Substitutions in a minibinder against an Actinomycetes protein kinase

The surface covered by this binder is a patch of strands bordered by loops. The strands present aromatic and aliphatic side chains beside a glutamate, and the loops add several aspartates, a proline and an arginine. The patch belongs to a protein kinase from Actinomycetes, of which the sequence here may be a single domain. All structures and binding effects described below come from computation, and none has been measured in a laboratory.

Target sequence: MKTVIGARIGMSLLVTVMGLATFAPHAAANPYSGADDAHVQFFRSPTGNIQCEINFGRAGAESLPDGVYCMSQQPLQSVQIRADGSLTDVCTGPTCGSDGPTDQGVLAYGQSATLGPFTCLSEESGMTCTANGRGFEISTAGIFAV

Starting binder sequence: MTAEEVIRDLQEKLSGAMGGRQVEHLVRKLAKAEGDPARKAELVENIRGHIAWIREKDPELAAKVEALLASQ

Predicted complex (target, then binder):
């Protein structure tokens, strides 16, 4: 009589383990973020020199326009873009920074933050924020349109 | 002292600074965290870390924020 079959059972169990491992960590480095960040994000560069705020449809703050605001401490400078990517409020000099605690979450180098039409990319060379294909780069070298 | 009263004062007095907008955002999150004690505690500690800066700018507003946190 027959035989045979040393069928190896690929236990489906194995697969399940790996399938769920595709999960992005959400523990982004922003302690203010999480499920409540549908309308605003705050973050800083890893050195803390650059600090940014993204606003998009922020309820209860109707005087706050949609945009990205970034500042740096060294040099003291700040810049904002609107949803169309146009730069506004470009400022350089000792009166330009914004005030407040620096306990914002960190946007690690190589990571981006996206909210509505806005995306900011953190790199060792600086922070680049865009909307509609236009925006700025802010770094120790200054603020430049992109 | 309600979260809404504190938010209004922050917007009126400190919204010109990123720090003021950050505290407003945290107070809004705190108001939405009812029913989640661990998250409330975390938010209370975060907001408390801003109080020294608020006090430097507006001591009366800092007292209102402290009262809000104490009622949590």
């Amino acid at each position: 009589m027959k035989t045979v079959i040393g069928a190896r059972i690929g236990m489906s169990l194995l697969v399940t383990v790996m399938g769920l491992a595709t999960f992005a960590p959400h523990a982004a480095a922003n302690p203010y973020s999480g499920a409540d960040d549908a309308h605003v994000q705050f973050f800083r560069s890893p050195t803390g020199n650059i600090q940014c705020e993204i606003n998009f449809g922020r309820a209860g703050a109707e005087s706050l326009p949609d945009g990205v605001y970034c500042m740096s401490q060294q040099p003291l400078q700040s810049v904002q873009i609107r949803a169309d990517g146009s730069l506004t409020d470009v400022c350089t000099g000792p009166t330009c920074g914004s005030d407040g605690p620096t306990d914002q979450g960190v946007l690690a180098y190589g990571q981006s933050a996206t909210l509505g039409p806005f995306t900011c990319l953190s790199e060792e060379s600086g922070m680049t924020c865009t909307a509609n294909g236009r925006g700025f780069e802010i770094s120790t070298a200054g603020i430049f349109a992109v | 002292m309600t979260a809404e009263e504190v938010i209004r004062d922050l917007q009126e007095k400190l919204s010109g600074a990123m720090g003021g907008r950050q505290v407003e955002h945290l107070v809004r999150k705190l108001a939405k965290a009812e029913g989640d004690p661990a998250r409330k505690a975390e938010l209370v500690e975060n907001i408390r870390g801003h109080i020294a800066w608020i006090r430097e700018k507006d001591p009366e507003l800092a007292a209102k924020v402290e009262a809000l946190l104490a009622s949590q």

The binder has 72 residues and three helices. Helix 2 lies across target F42, E53 and Y69, while helix 3 meets the target loop running from D99 to D103. Each step makes one or more substitutions in the baseline, the best design so far, and is compared with it.

Step 1 is R21E, and predicted binding is weaker. In helix 2, binder R21 forms a salt bridge with target E53, hydrogen bonds to the backbone of target R58 and rests against target F42 and L64. The variant has no reliable pose, but a glutamate would put negative charge beside E53, a likely source of repulsion. The starting design remains the baseline.

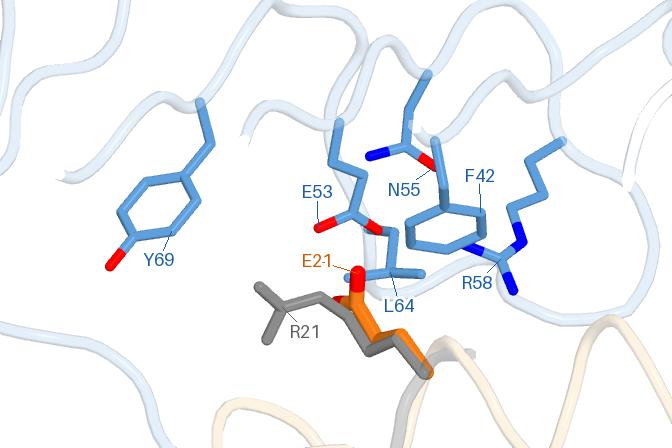
R21E, laid onto the earlier pose, with the old side chain gray, the new one orange and target residues including E53, R58 and L64 blue. Here and below, any dashes link polar atoms that lie close in one sampled model; the description keeps to bonds found in a majority of the models.

Step 2, W53G, weakens predicted binding. Binder W53, in helix 3, hydrogen bonds to target D99 and covers the target loop from D99 to P101. The variant cannot be placed with confidence. Glycine removes the whole ring and tends to destabilize helices, and either effect could be responsible. W53 stays.

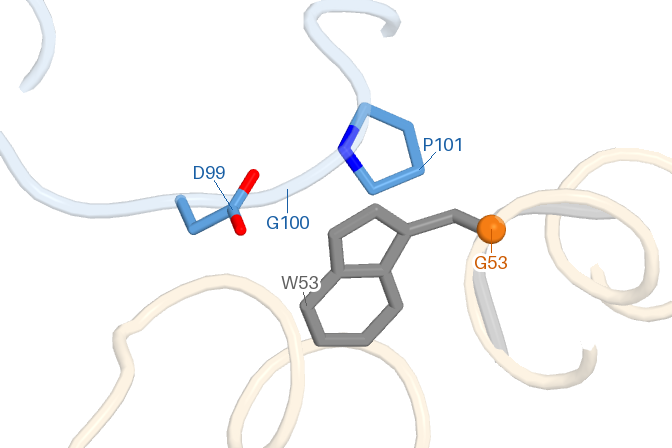
W53G, laid onto the earlier pose, with target D99, G100 and P101.

Step 3 combines A17S/Q22Y/H25F/N46Q, and predicted binding is much stronger. In helix 2, binder Q22 lay against target F42 and Q104. Y22 keeps these contacts, extends to target S33, P101 and D103, and hydrogen bonds to S33 and the D103 backbone. Binder F25 gives up the histidine's hydrogen bond to target D37 but spreads over target S33, G34, D37, V40 and F42.

In helix 3, binder N46 only grazed target D103, whereas the longer Q46 hydrogen bonds to it. Binder S17, in a loop, loses the alanine's contact with target D99, and binder M18 gains one with target E53. Broader aromatic coverage and the longer amide are plausible sources of the gain, though this step cannot divide the credit. All four substitutions enter the baseline.

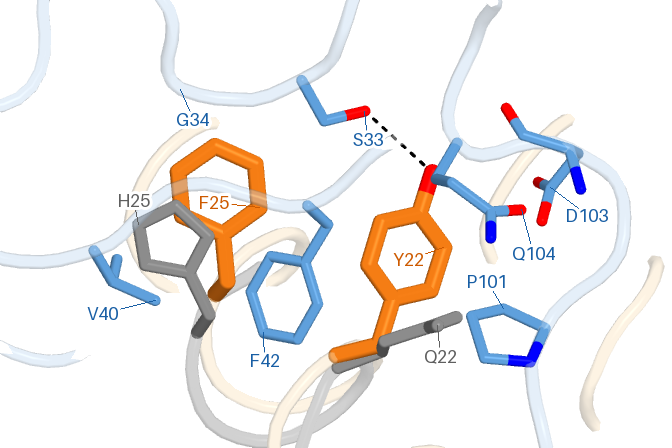
H25F and Q22Y with target S33, G34, V40, F42, P101, D103 and Q104.

With R21W in step 4, predicted binding is much weaker. No dependable pose emerges. Tryptophan is large but uncharged, so it cannot replace the arginine's salt bridge to target E53, and its rigid ring may fit poorly beside target L64. The baseline keeps R21.

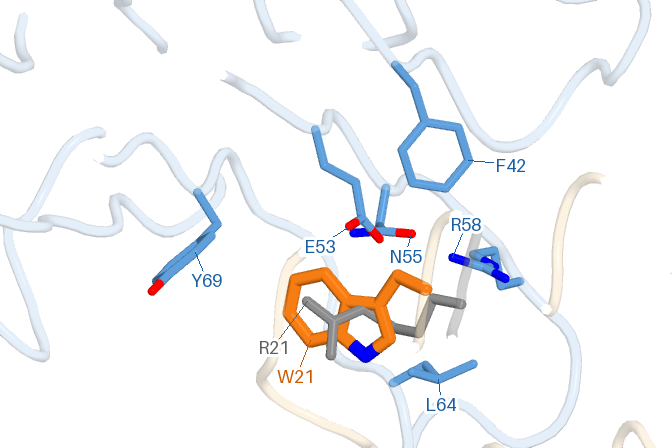
R21W with target F42, E53, R58 and L64.

Step 5 makes Q11W/Y22I/E24K/F25Y, which leaves predicted binding much weaker. The binder shifts on the target. Its I22 touches only target F42, without the tyrosine's hydrogen bonds, and its Y25 keeps target V40 and F42 but trades S33, G34 and D37 for Y32. Binder E24 had a salt bridge with target R58, so K24 brings like charges together, although it also pairs with target E62.

Binder W11, in helix 1, finds target E62 and L64, while binder M18 and H50 lose contacts. The smaller residue at 22 and the charge reversal at 24 are both reasonable suspects. None of the four is kept.

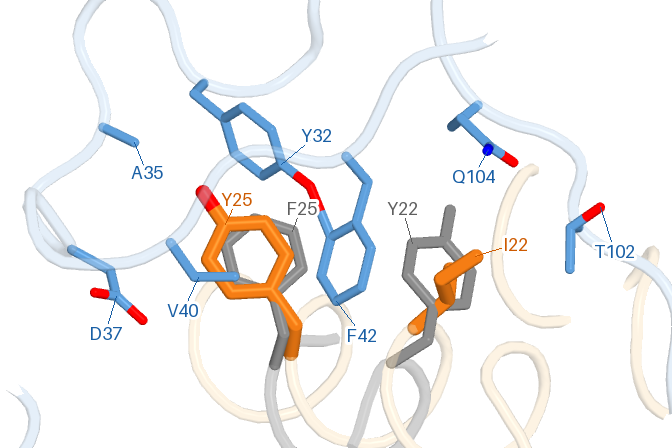
F25Y and Y22I with target Y32, D37, V40, F42 and Q104.

Step 6 is F25L alone, and predicted binding is about the same. Leucine still covers target D37, V40 and F42 but no longer reaches S33 and G34. Elsewhere, binder M18 and W53 regain hydrogen bonds to target S98 and D99, and binder H50 packs less closely with target D103. A hydrophobic side chain over V40 and F42 seems sufficient here, even without a ring. The baseline retains F25.

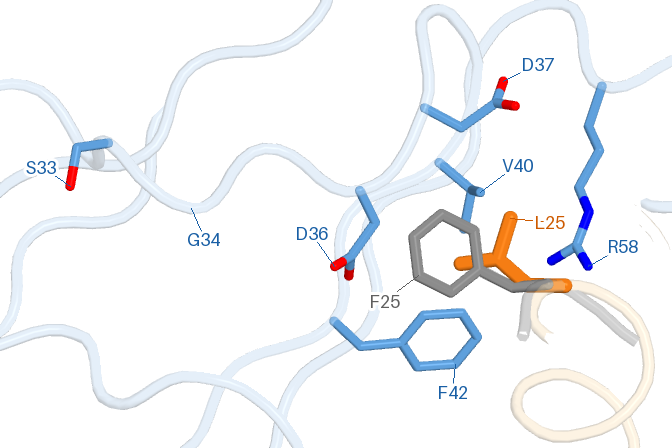
F25L with target S33, G34, D37, V40 and F42.

S15E, in step 7, makes little difference to predicted binding. Binder S15 sits in a loop and has no lasting contact with the target. Glutamate reaches target L64, while binder Y22 and F25 lose touch with target S33 and binder H50 with target P101. The new contact may simply be offset by these losses, and the substitution is not adopted.

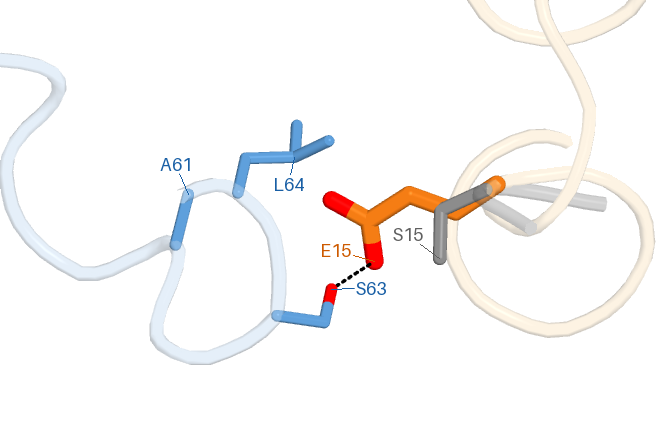
S15E with target A61, S63 and L64.

Step 8 introduces R21V, and predicted binding becomes much weaker. Valine packs against target F42, E53 and L64, but the salt bridge to E53 and the hydrogen bond to the target R58 backbone are gone. Binder Y22 and F25 also lose their hold on target S33, and F25 moves from target G34 to A35. Nonpolar contact apparently cannot stand in for the arginine's polar bonds, so R21 stays.

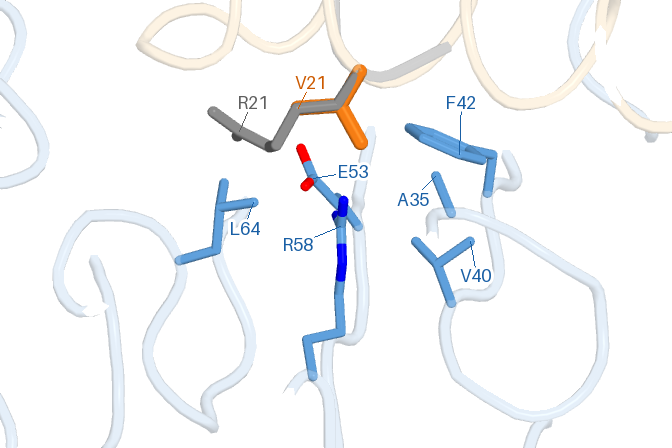
R21V, with the old binder laid onto the new pose, near target F42, E53, R58 and L64.

Step 9, R21T/E24D/F25M/K29R, also gives much weaker predicted binding. There is no trustworthy pose to inspect. The substitutions remove the charge facing target E53, shorten the acid paired with target R58, replace the ring over target V40 and F42, and alter a lysine that hardly reached target D36. Losing binder R21 could be enough, given the earlier steps, but the other three may contribute. The baseline is unchanged.

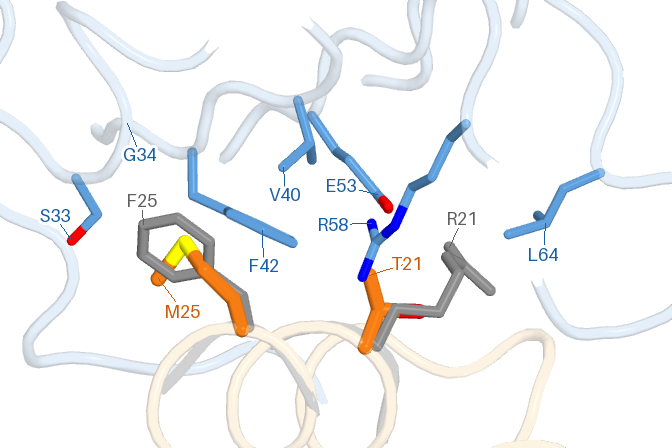
F25M and R21T, laid onto the earlier pose, with target V40, F42, E53, R58 and L64.

For M18T in step 10, predicted binding is weaker. Binder M18 reaches from helix 2 into a site lined by target F42, Q51, C52, E53, Y69, M71 and P101. Threonine touches only P101, which binder H50 no longer contacts. A short, branched, polar side chain probably leaves empty the space that flexible methionine fills. M18 is retained.

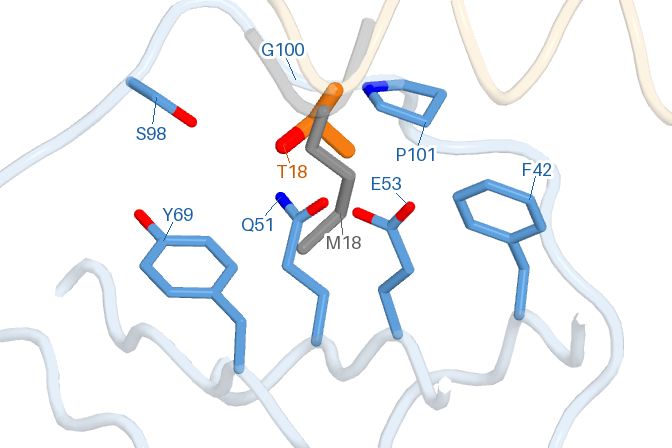
M18T with target F42, Q51, E53, Y69 and P101.

Step 11 brings together S15D/Y22R/Q46Y/W53L, and predicted binding is much weaker. The pose is too uncertain to assign new contacts. The variant gives up binder Y22 with its broad packing, Q46 with its hydrogen bond to target D103, and the W53 ring on target D99, while position 15 had no regular contact to lose. The cause cannot be narrowed to one substitution, and all are discarded.

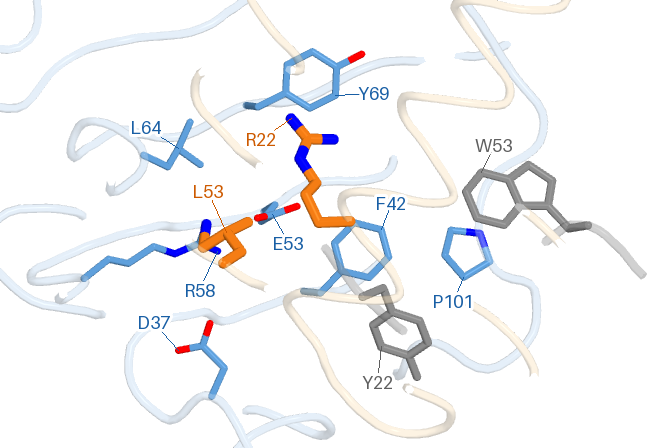
Y22R and W53L with target residues including F42, E53, Y69 and P101.

Step 12 is G19R, and predicted binding is stronger. Binder G19, in helix 2, met target D99 through a hydrogen bond between their backbones. Arginine preserves that bond and lays its side chain along target D99, G100 and P101. The added packing probably explains the gain. Positive charge may also suit this acidic loop, although no salt bridge appears. R19 joins the baseline.

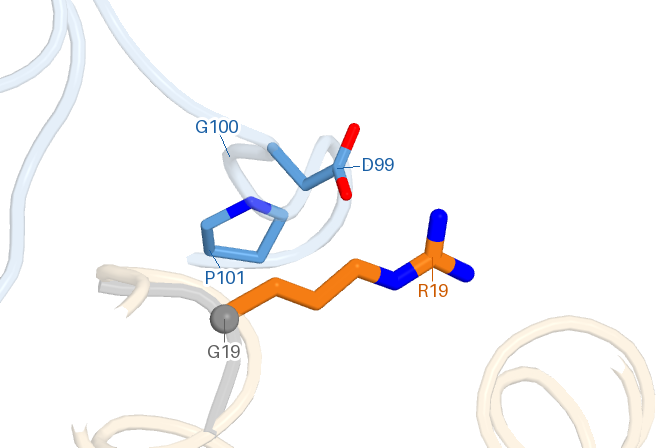
G19R with target D99, G100 and P101.

After Q11A in step 13, predicted binding is essentially unchanged. Binder Q11 only brushes target A59 and G60 in the baseline, and alanine makes no persistent contact. This helix 1 side chain appears to contribute little. The baseline keeps Q11.

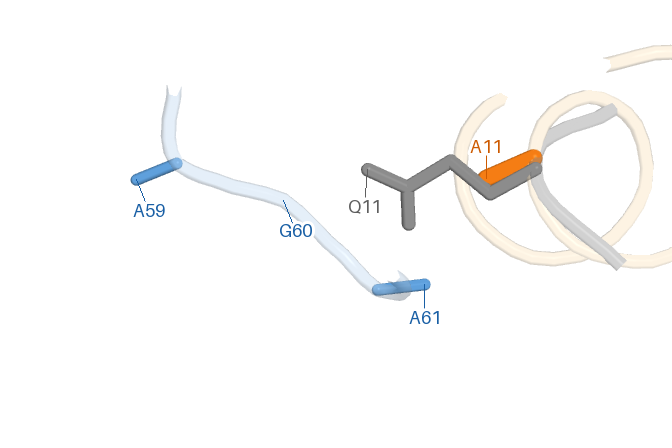
Q11A with target A59, G60 and A61.

Step 14 makes Q46Y on its own, and predicted binding is weaker. The hydrogen bond to target D103 disappears, and the tyrosine lies against target Y32, which binder R39 and E42 now also touch. Meanwhile binder R21 loses contact with target L64, and binder E24 loses its salt bridge to target R58. The new contacts around Y32 seem not to repay these losses, so Q46 remains.

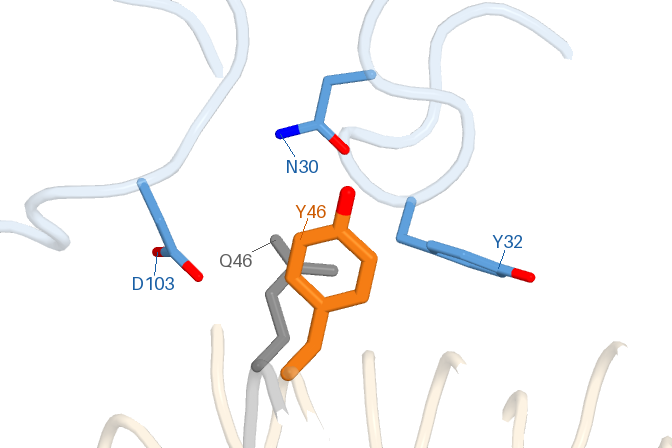
Q46Y with target N30, Y32 and D103.

Step 15, S17Y/M18F/R21K/Q46L, makes predicted binding much weaker. The binder shifts, and its F18 occupies part of the methionine's site but misses target E53 and M71 and the hydrogen bond to target S98. Binder K21 keeps the salt bridge to target E53 without bonding to the R58 backbone. Binder L46 scarcely reaches target D103, Y17 finds no stable partner, and R19 loses its backbone bond to target D99. Similar chemistry at 18 and 21 does not preserve the interface in this combination, and the baseline stands.

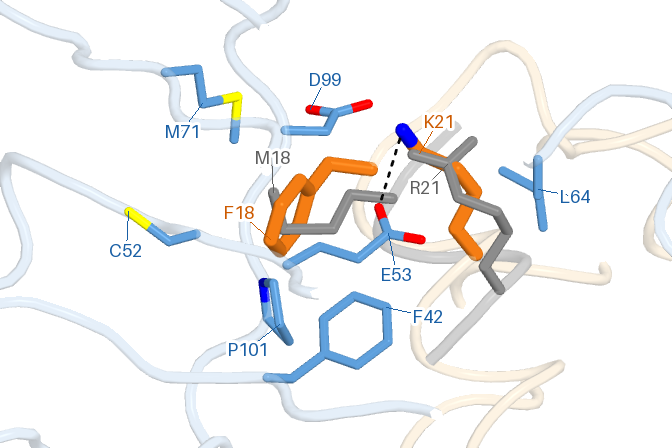
M18F and R21K with target F42, C52, E53, L64, M71 and P101.

In step 16, R19K/R21V/F25L/L26H gives much weaker predicted binding. The binder adopts a different pose, with its K19 against target Y69 and bonded to the backbone of target G97. Binder V21 touches only target L64, and binder L25 and H26 have no consistent contacts. R21V was very costly alone while F25L was neutral, so the valine is the leading suspect, and the lysine cannot be judged separately. Nothing is carried forward.

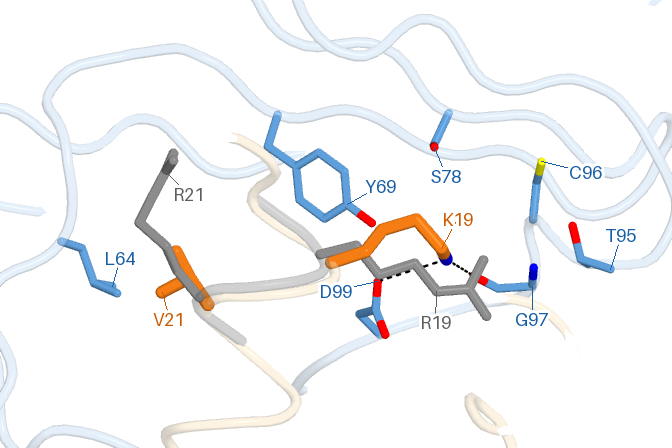
R19K and R21V, with the old binder laid onto the new pose, near target L64, Y69, G97 and D99.

Step 17 is R21G/E24K/Q46H/H50Y, and predicted binding is much weaker. The binder again sits differently. Positions 21 and 24 lose their salt bridges to target E53 and R58, and positions 46 and 50 lose their hydrogen bonds to target D103. Binder G21, K24 and H46 make only glancing contacts, and Y50 makes none that lasts. Removing polar anchors from both helices at once probably accounts for the new pose. The baseline is kept.

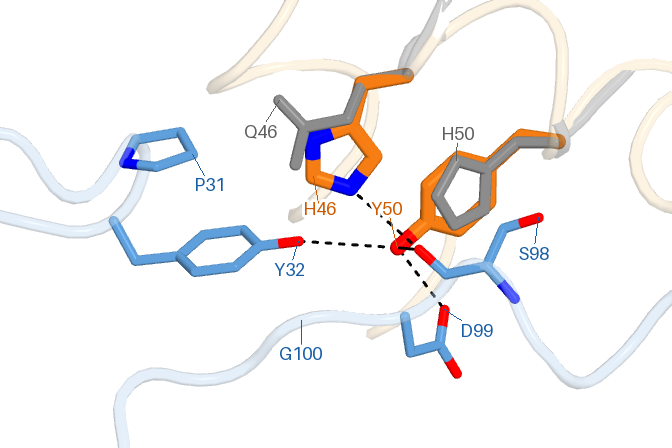
Q46H and H50Y, with the old binder laid onto the new pose, near target P31, Y32, S98 and D99.

The best design overall is the one from step 12, which carries A17S/G19R/Q22Y/H25F/N46Q. Its predicted binding is much stronger than that of the starting design, and its interface is modelled with confidence.

Final binder sequence: MTAEEVIRDLQEKLSGSMRGRYVEFLVRKLAKAEGDPARKAELVEQIRGHIAWIREKDPELAAKVEALLASQ

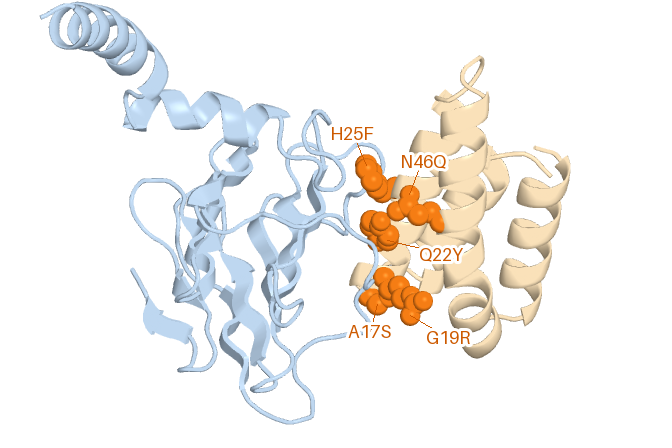
The whole final complex, with the target pale blue, the binder pale orange and the side chains that differ from the start as orange spheres.

Against this target, the predictions favor an interface centered on binder helix 2. They favor arginine at 21, to pair with target E53 and reach the R58 backbone, and a long, flexible, nonpolar methionine at 18, to fill the site around target F42, Y69 and M71. Arginine at 19 adds coverage of the target loop from D99 to P101. Position 25 suits a hydrophobic side chain over target V40 and F42, with phenylalanine and leucine about equal. Tyrosine at 22 offers both packing and hydrogen bonding around target P101 and D103, and glutamate at 24 complements target R58, though neither position was varied alone.

On binder helix 3, the predictions favor tryptophan at 53 against target D99 and glutamine at 46 bonded to target D103. Binder H50 and K57 also engage these aspartates, but their separate value is untested. Binder positions 11 and 15 tolerated the single substitutions made there. The changes to avoid, on this computed evidence, are an acidic or uncharged residue at 21, a short side chain at 18, glycine at 53 and tyrosine at 46.